Nanobody variants against a Deinococcus DinB family protein

The target is a DinB family protein from Deinococcus. The site combines several helices with nearby loops, and offers an aromatic-rich hydrophobic patch alongside polar and charged residues.

Target sequence: MYSVTMTSTERPAEDPSRPYRIEPDTRHSPQIGALLEMLAYARLTTLQAVQGLSVEQLDATPPGFRNSIGMLLAHIAAVDRVYHWLSFGGRDPFTESIPEFDPYRSGLTMGAEGEPVRGRPLAWYLDELETSRGHTLATLAQRDDAWLASRLSVPGFDFPNHHWAWFHVMEDEVSHRGQIRLLRNIVAPKPAATAE

Starting nanobody (VHH): EVQLVESGGGLVQAGGSLRLSCAASGFPVIPSNMGWYRQAPGKQRVVVASIFFLGGTTYSNSVKGRFTISRDNAKNTVYLQMNSLKPEDTAVYYCAKSLSDDLYVGEDEYDYWGQGTQVTVSS

A model of the two together, with the target as the first chain:
Amino acid sequence: MYSVTMTSTERPAEDPSRPYRIEPDTRHSPQIGALLEMLAYARLTTLQAVQGLSVEQLDATPPGFRNSIGMLLAHIAAVDRVYHWLSFGGRDPFTESIPEFDPYRSGLTMGAEGEPVRGRPLAWYLDELETSRGHTLATLAQRDDAWLASRLSVPGFDFPNHHWAWFHVMEDEVSHRGQIRLLRNIVAPKPAATAE
Amino acid sequence: EVQLVESGGGLVQAGGSLRLSCAASGFPVIPSNMGWYRQAPGKQRVVVASIFFLGGTTYSNSVKGRFTISRDNAKNTVYLQMNSLKPEDTAVYYCAKSLSDDLYVGEDEYDYWGQGTQVTVSS
Repeated sequence: MYSVTMTSTERPAEDPSRPYRIEPDTRHSPQIGALLEMLAYARLTTLQAVQGLSVEQLDATPPGFRNSIGMLLAHIAAVDRVYHWLSFGGRDPFTESIPEFDPYRSGLTMGAEGEPVRGRPLAWYLDELETSRGHTLATLAQRDDAWLASRLSVPGFDFPNHHWAWFHVMEDEVSHRGQIRLLRNIVAPKPAATAE
Repeated sequence: EVQLVESGGGLVQAGGSLRLSCAASGFPVIPSNMGWYRQAPGKQRVVVASIFFLGGTTYSNSVKGRFTISRDNAKNTVYLQMNSLKPEDTAVYYCAKSLSDDLYVGEDEYDYWGQGTQVTVSS
């Protein structure tokens, strides 16, 4: 069980070097276990990239950037929820009204639909990431490698398999974490090194 | 030689229908993020409908229930079925294709655009 994606006050003690090893727990199928560890590592890098940001920094959209750091965090949570519904809920969040998904619709569409994502503290975004991932961990960890190799079953979304889908959730987060780091350099620049 | 070629535009009476096609040539035949945009005279170009590489679709509020985006991956072609057309649907319609595999792409994330096809809806 991987716990580093949480803001919980009850985190287990951690070996600082553990995140650099993909060593699935024997309670999981080998590919499921490796995937869970990869998801946890990607989440760790996201959390590190956003440490200490203020509401103003999270909301800023500097010239040349379309999305704020806050919007990118909301998007990461929404993508997790989309693939959860496609993988486990048997429903298409793009075309169906799903009350439990509607709060993620602004993040999914990066603000084109739904309520604006602005004026929220970092803790709000961390809660969204934790909640969305919590649903995923409750279901994905119970599946096996045969399920992982099988295709998604929602009509119109059935050409990828679950392995690709959940790898892509990680890949999407890593890509957006890269964007977040670029934005952070602008909105929260490091102090200049002393030249003397 | 990569290009997007729209077809199917024209003049139609209010309440009528048109089907736009966008053929993507010179690209791999794989699902991709594609969309239809329109620009009315003197207005900004705005999204009409999008179809994402997995098959999810979104529509602007002004066309929901009247327009349907679809695609034929084997022909590398995206369609816009436009029903119950209104004079305010009059615009140049553009097809767009993105190299991104994000679940959602905005206008500035589209890498290729067609030349546009005119749709004119008379009252």

Every structure and every verdict on binding here comes from prediction, with nothing measured. Numbering is sequential along each chain and follows no antibody scheme.

In the starting model, the binder's CDR2 residues F52, F53 and L54 lie against the target's aromatics, and P31 in CDR1 meets target F159. CDR3 puts L103 and Y104 on a mostly hydrophobic surface, while its D108 forms a salt bridge with target R66. Each step edits the best design so far.

1. The binder gets two edits, F to I at position 53 and Y to F at position 104. F53 rests on target W164, and Y104 on target T109 and M110. The pair is predicted to diminish binding and is dropped. The model cannot place this variant reliably, so the cost could come from losing the ring at 53, the hydroxyl at 104, or both.

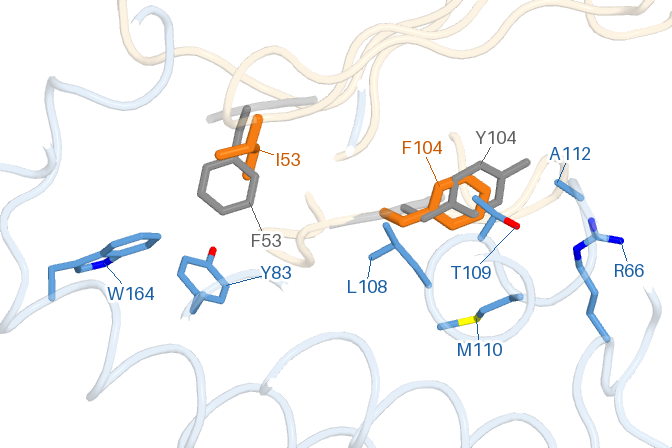
F to I at position 53 and Y to F at position 104, with old side chains in gray, new ones in orange and target residues, including T109, M110 and W164, in blue. Throughout, dashed lines are the polar contacts of just the one model drawn; the text counts only contacts that most of the models share.

2. The edit is D to K at position 102 in CDR3, where the aspartate sits near another negative charge, target D172. The modelled interface deteriorates, and D102 stays. Reversing the charge looks attractive on paper, but no dependable pose emerges, which suggests that this position involves more than simple repulsion.

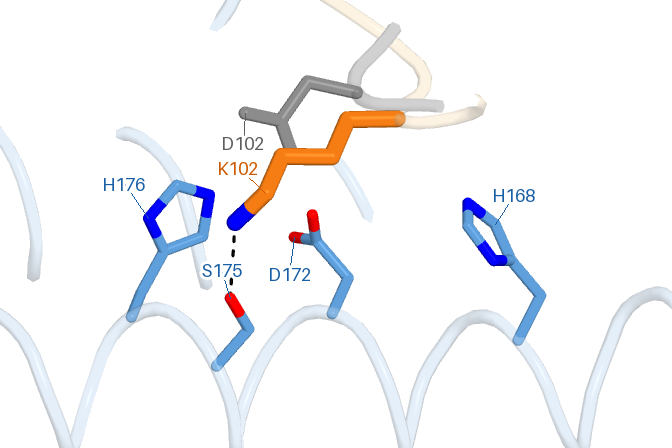
D to K at position 102, with target H168, D172, S175 and H176.

3. The same aspartate beside target D172 is replaced with a hydrophobic residue, D to L at position 102. This is predicted to diminish binding, so the start remains the best design so far. The placement is too uncertain to read contacts from. Since lysine and leucine both remove the like charge without benefit, the carboxylate may be doing something useful.

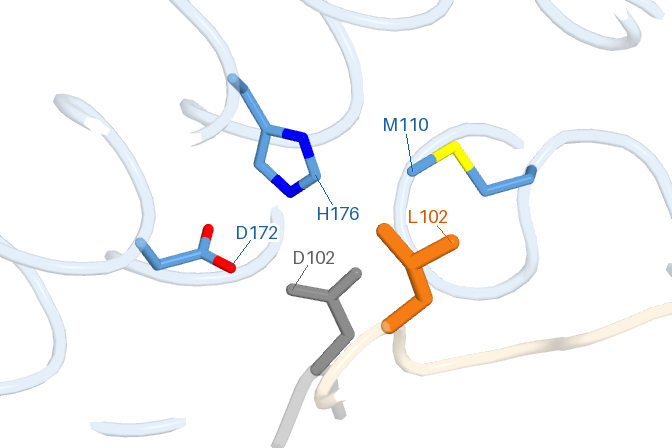
D to L at position 102, with target M110, D172 and H176.

4. In CDR2, G to R at position 55 replaces a glycine that only grazes target G156 and F157. The modelled interface deteriorates and the glycine is retained. There is no trustworthy pose to explain why, though a long charged side chain may be hard to fit so close to the target loop.

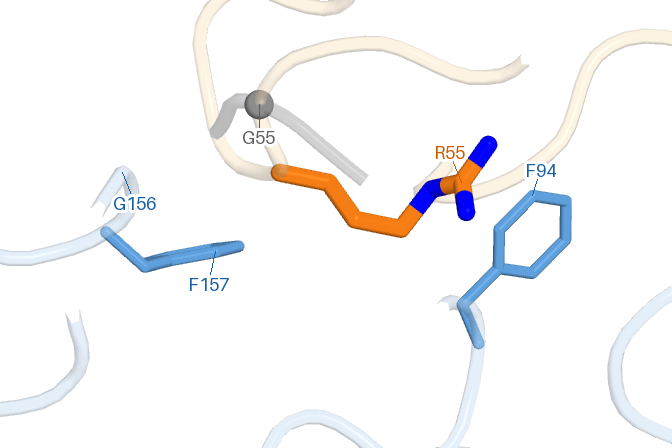
G to R at position 55, with target F94, G156 and F157.

5. Next is L to I at position 54, a CDR2 residue nestled among target Y83, F157, F159, P160 and W164. The edit is predicted to boost binding and is carried forward. Isoleucine keeps those neighbours except F159, so the contacts alone don't explain the gain. Its branch point lies closer to the backbone, which may suit the shape of this hydrophobic pocket.

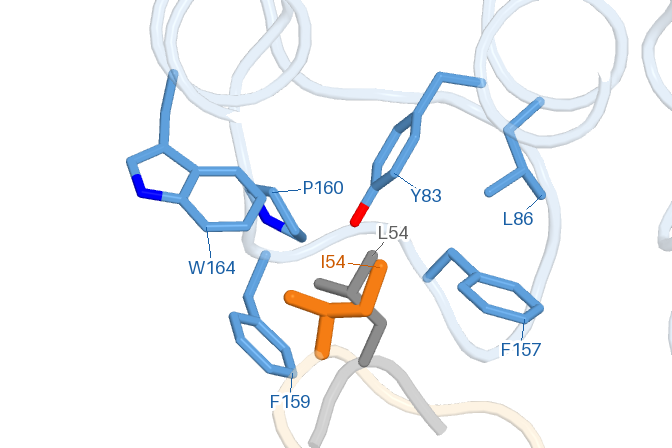
L to I at position 54, among target Y83, F157, F159, P160 and W164.

6. This step combines F to L at position 53 with T to R at position 58, both in CDR2. In the best design so far, F53 touches target W164 and H168, and T58 touches target F94. The modelled interface deteriorates, and neither edit is kept. L53 holds on to W164 but loses H168, while R58 leaves F94 for a salt bridge with target E113. That bridge apparently fails to repay the lost packing, although the effects of the edits cannot be separated.

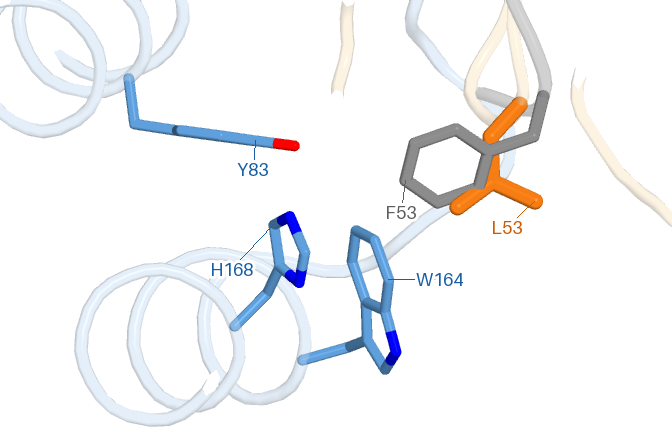
F to L at position 53, with target Y83, W164 and H168.

7. In CDR3, E to D at position 109 shortens an acid that just brushes target R66. Predicted binding is essentially unchanged, so E109 stays. D109 makes a salt bridge with R66, while the binder's D108 trades its own bridge for a backbone hydrogen bond to that arginine. The acids seem to swap roles with little net effect.

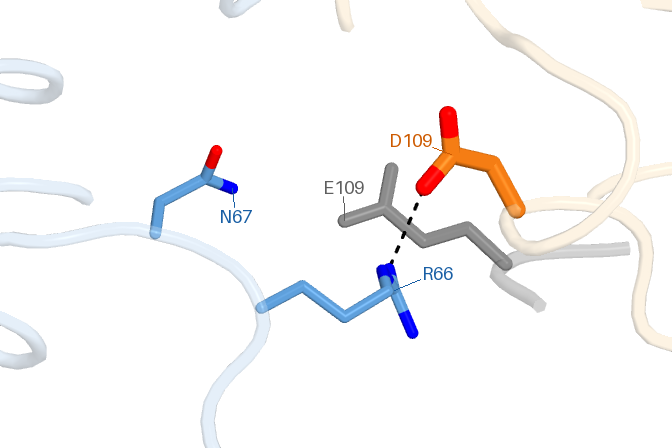
E to D at position 109, with target R66 and N67.

8. The edit F to P at position 53 removes the ring lying against target W164 and H168. It is predicted to diminish binding and is set aside. Proline makes only glancing contact with target F159, and the binder's D101 loses both its packing and its backbone hydrogen bond with H168. The phenylalanine may help seat CDR3 as well as CDR2, or proline's constrained backbone may shift the loops.

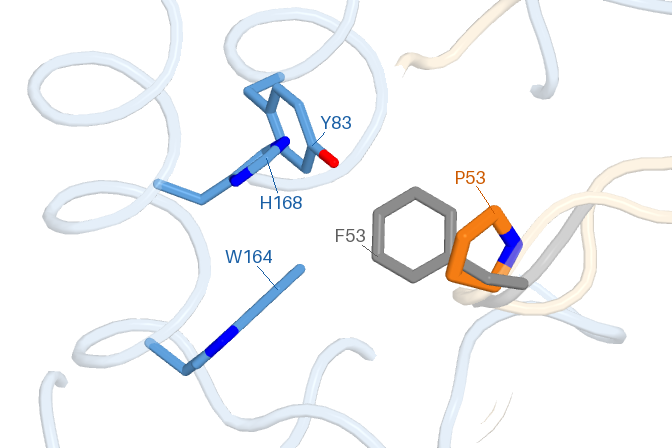
F to P at position 53, with target Y83, W164 and H168.

9. With I to W at position 54, a large aromatic replaces the isoleucine held by target Y83, F157, P160 and W164. The modelled interface deteriorates sharply, and I54 remains. No reliable bound arrangement is found. A plausible reading is that the indole is too bulky for the pocket.

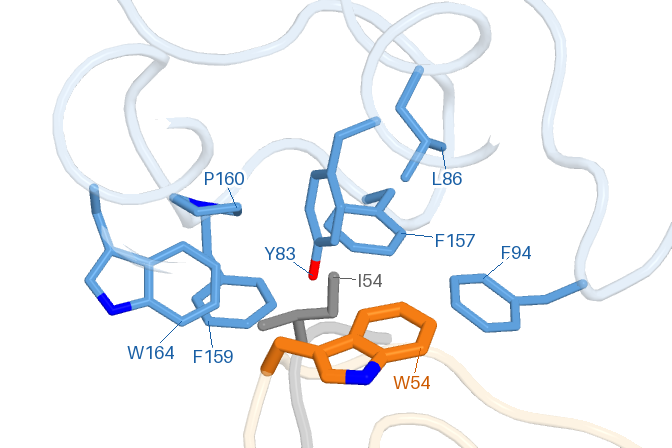
I to W at position 54, among target Y83, F94, F157, P160 and W164.

10. Back in CDR3, the edit is D to H at position 101. The aspartate leans on target H168, makes a backbone hydrogen bond to it, and sits near the negative charge of target E171. The modelled interface improves, so H101 joins I54 in the best design so far. Histidine preserves the backbone bond, though it no longer packs against H168. The likely benefit is relief from repulsion with E171.

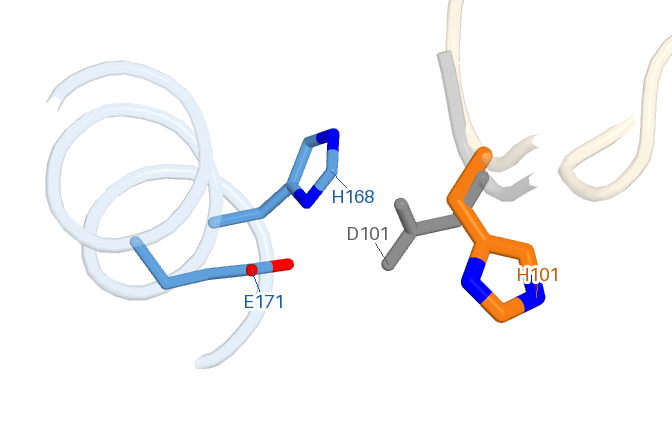
D to H at position 101, with target H168 and E171.

11. This step makes I to F at position 54, where isoleucine still contacts target Y83, F157, P160 and W164. The edit is predicted to diminish binding greatly and is discarded. Phenylalanine touches only target F94 and F157, and the binder's neighbouring F53 comes away from target H168. The ring probably cannot sit where the branched chain does, so a pocket lined with aromatics need not welcome another.

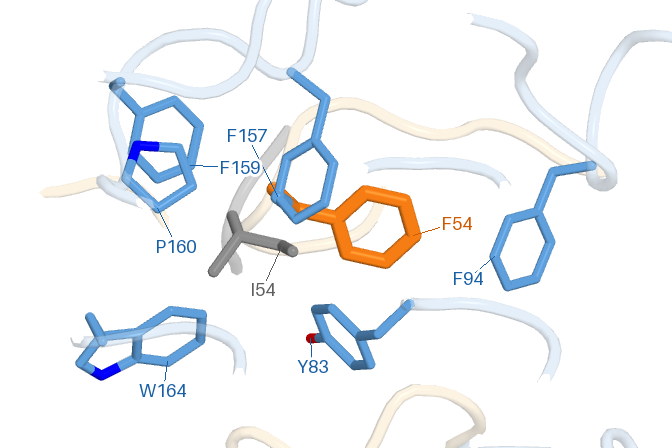
I to F at position 54, among target Y83, F94, F157, P160 and W164.

12. The edit D to G at position 102 removes a side chain near target D172, at a residue that now also hydrogen bonds to target H75. The modelled interface deteriorates, so the aspartate is kept. Glycine loses the H75 bond and scarcely reaches D172. Elsewhere, binder L103 and Y104 gain contact with target V79 and M110 respectively, but binder T58 leaves target F94 and binder E109 loses a salt bridge it had with target R66. The polar contact may be worth the nearby like charge, which would also fit the lysine and leucine results.

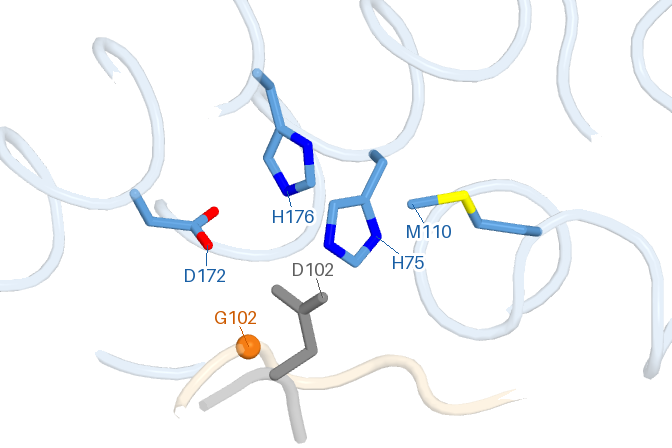
D to G at position 102, with target H75, M110, D172 and H176.

13. In CDR2, G to M at position 56 changes a residue whose backbone hydrogen bonds to the backbone of target G156. The modelled interface deteriorates markedly, and the glycine stays. Methionine lies against target F94 and F157, but the backbone bond is gone. Glycine likely permits a close approach between the loops that extra hydrophobic contact cannot replace.

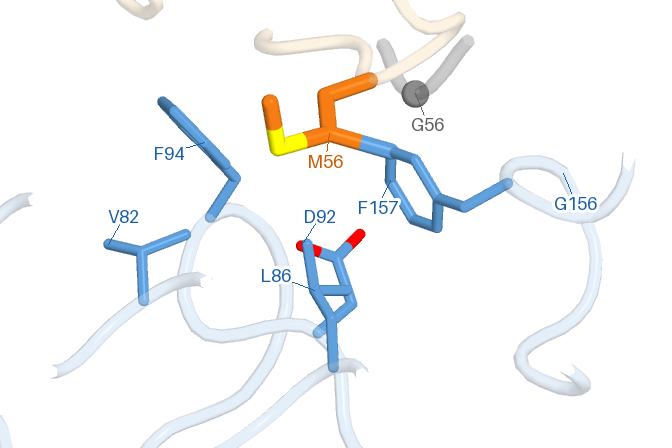
G to M at position 56, with target F94, G156 and F157.

14. Here I to V at position 54 comes with D to N at position 108. I54 contacts target Y83, F157, P160 and W164, while D108 lies against target R66 in a salt bridge. Together the edits are predicted to diminish binding, and both are dropped. The shorter valine no longer reaches Y83, and neutral asparagine loses the bridge and hardly touches R66. Either loss could account for the result.

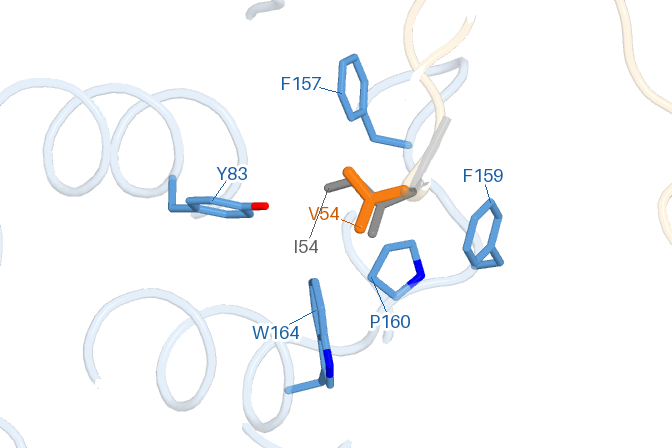
I to V at position 54, among target Y83, F157, P160 and W164.

15. This step pairs S to A at position 32 in CDR1 with D to E at position 102. S32 has no consistent target contact, while D102 hydrogen bonds to target H75 and lies near target D172. The pair is predicted to boost binding, and both edits are kept. A32 has no consistent contact either, whereas E102 bonds to target H176 as well as H75, still close to D172. Binder D108 also exchanges packing against target R66 for a backbone hydrogen bond. Glutamate's longer reach is a plausible explanation, but the alanine could contribute indirectly, and neither edit is tested alone.

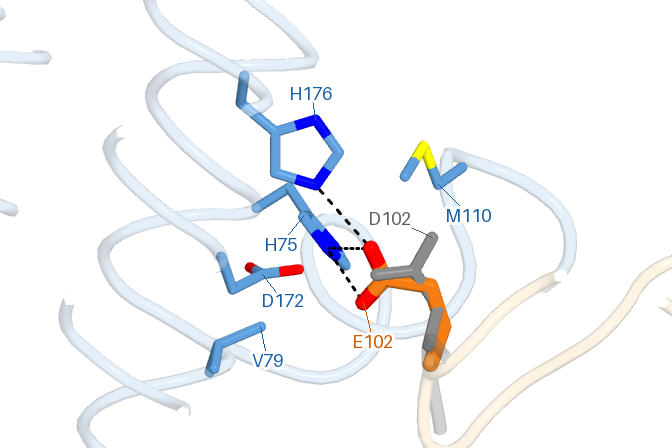
D to E at position 102, with target H75, D172 and H176.

The best design overall carries S to A at position 32, L to I at position 54, D to H at position 101 and D to E at position 102. It is predicted to bind far better than the start, with moderate confidence in the modelled interface.

Final sequence: EVQLVESGGGLVQAGGSLRLSCAASGFPVIPANMGWYRQAPGKQRVVVASIFFIGGTTYSNSVKGRFTISRDNAKNTVYLQMNSLKPEDTAVYYCAKSLSHELYVGEDEYDYWGQGTQVTVSS

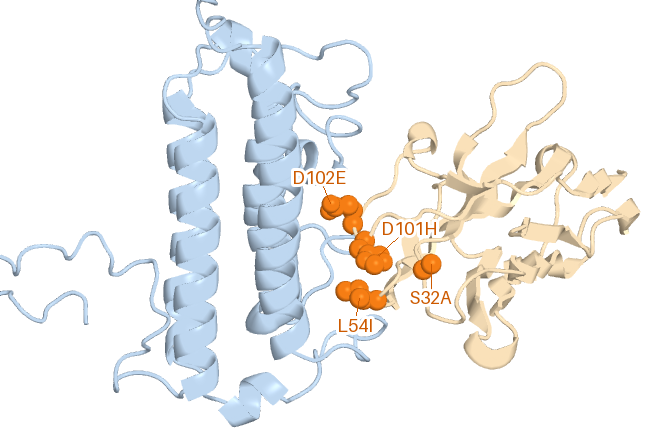
The whole final complex, with the target in pale blue, the binder in pale orange and the side chains that differ from the start as orange spheres.

The predictions favor a CDR2 that fits the target's aromatic patch closely. Binder position 54 does best with isoleucine against target Y83, F157, P160 and W164, and position 53 with phenylalanine across target W164 and H168. Glycine is preferred at binder positions 55 and 56, the latter bonding to the backbone of target G156. Binder P31, F52, T58, L103 and Y104 supply further packing, though none is varied alone.

In CDR3, the models favor histidine over aspartate at 101 near target E171, an acid at 102 that can reach target H75 and H176, and an acid at 108 or 109 paired with target R66. They disfavor aromatics at 54, proline at 53, long side chains in place of the glycines at 55 and 56, and loss of the acid at 102. Before removing a charge that looks repulsive on this surface, check which hydrogen bonds would go with it.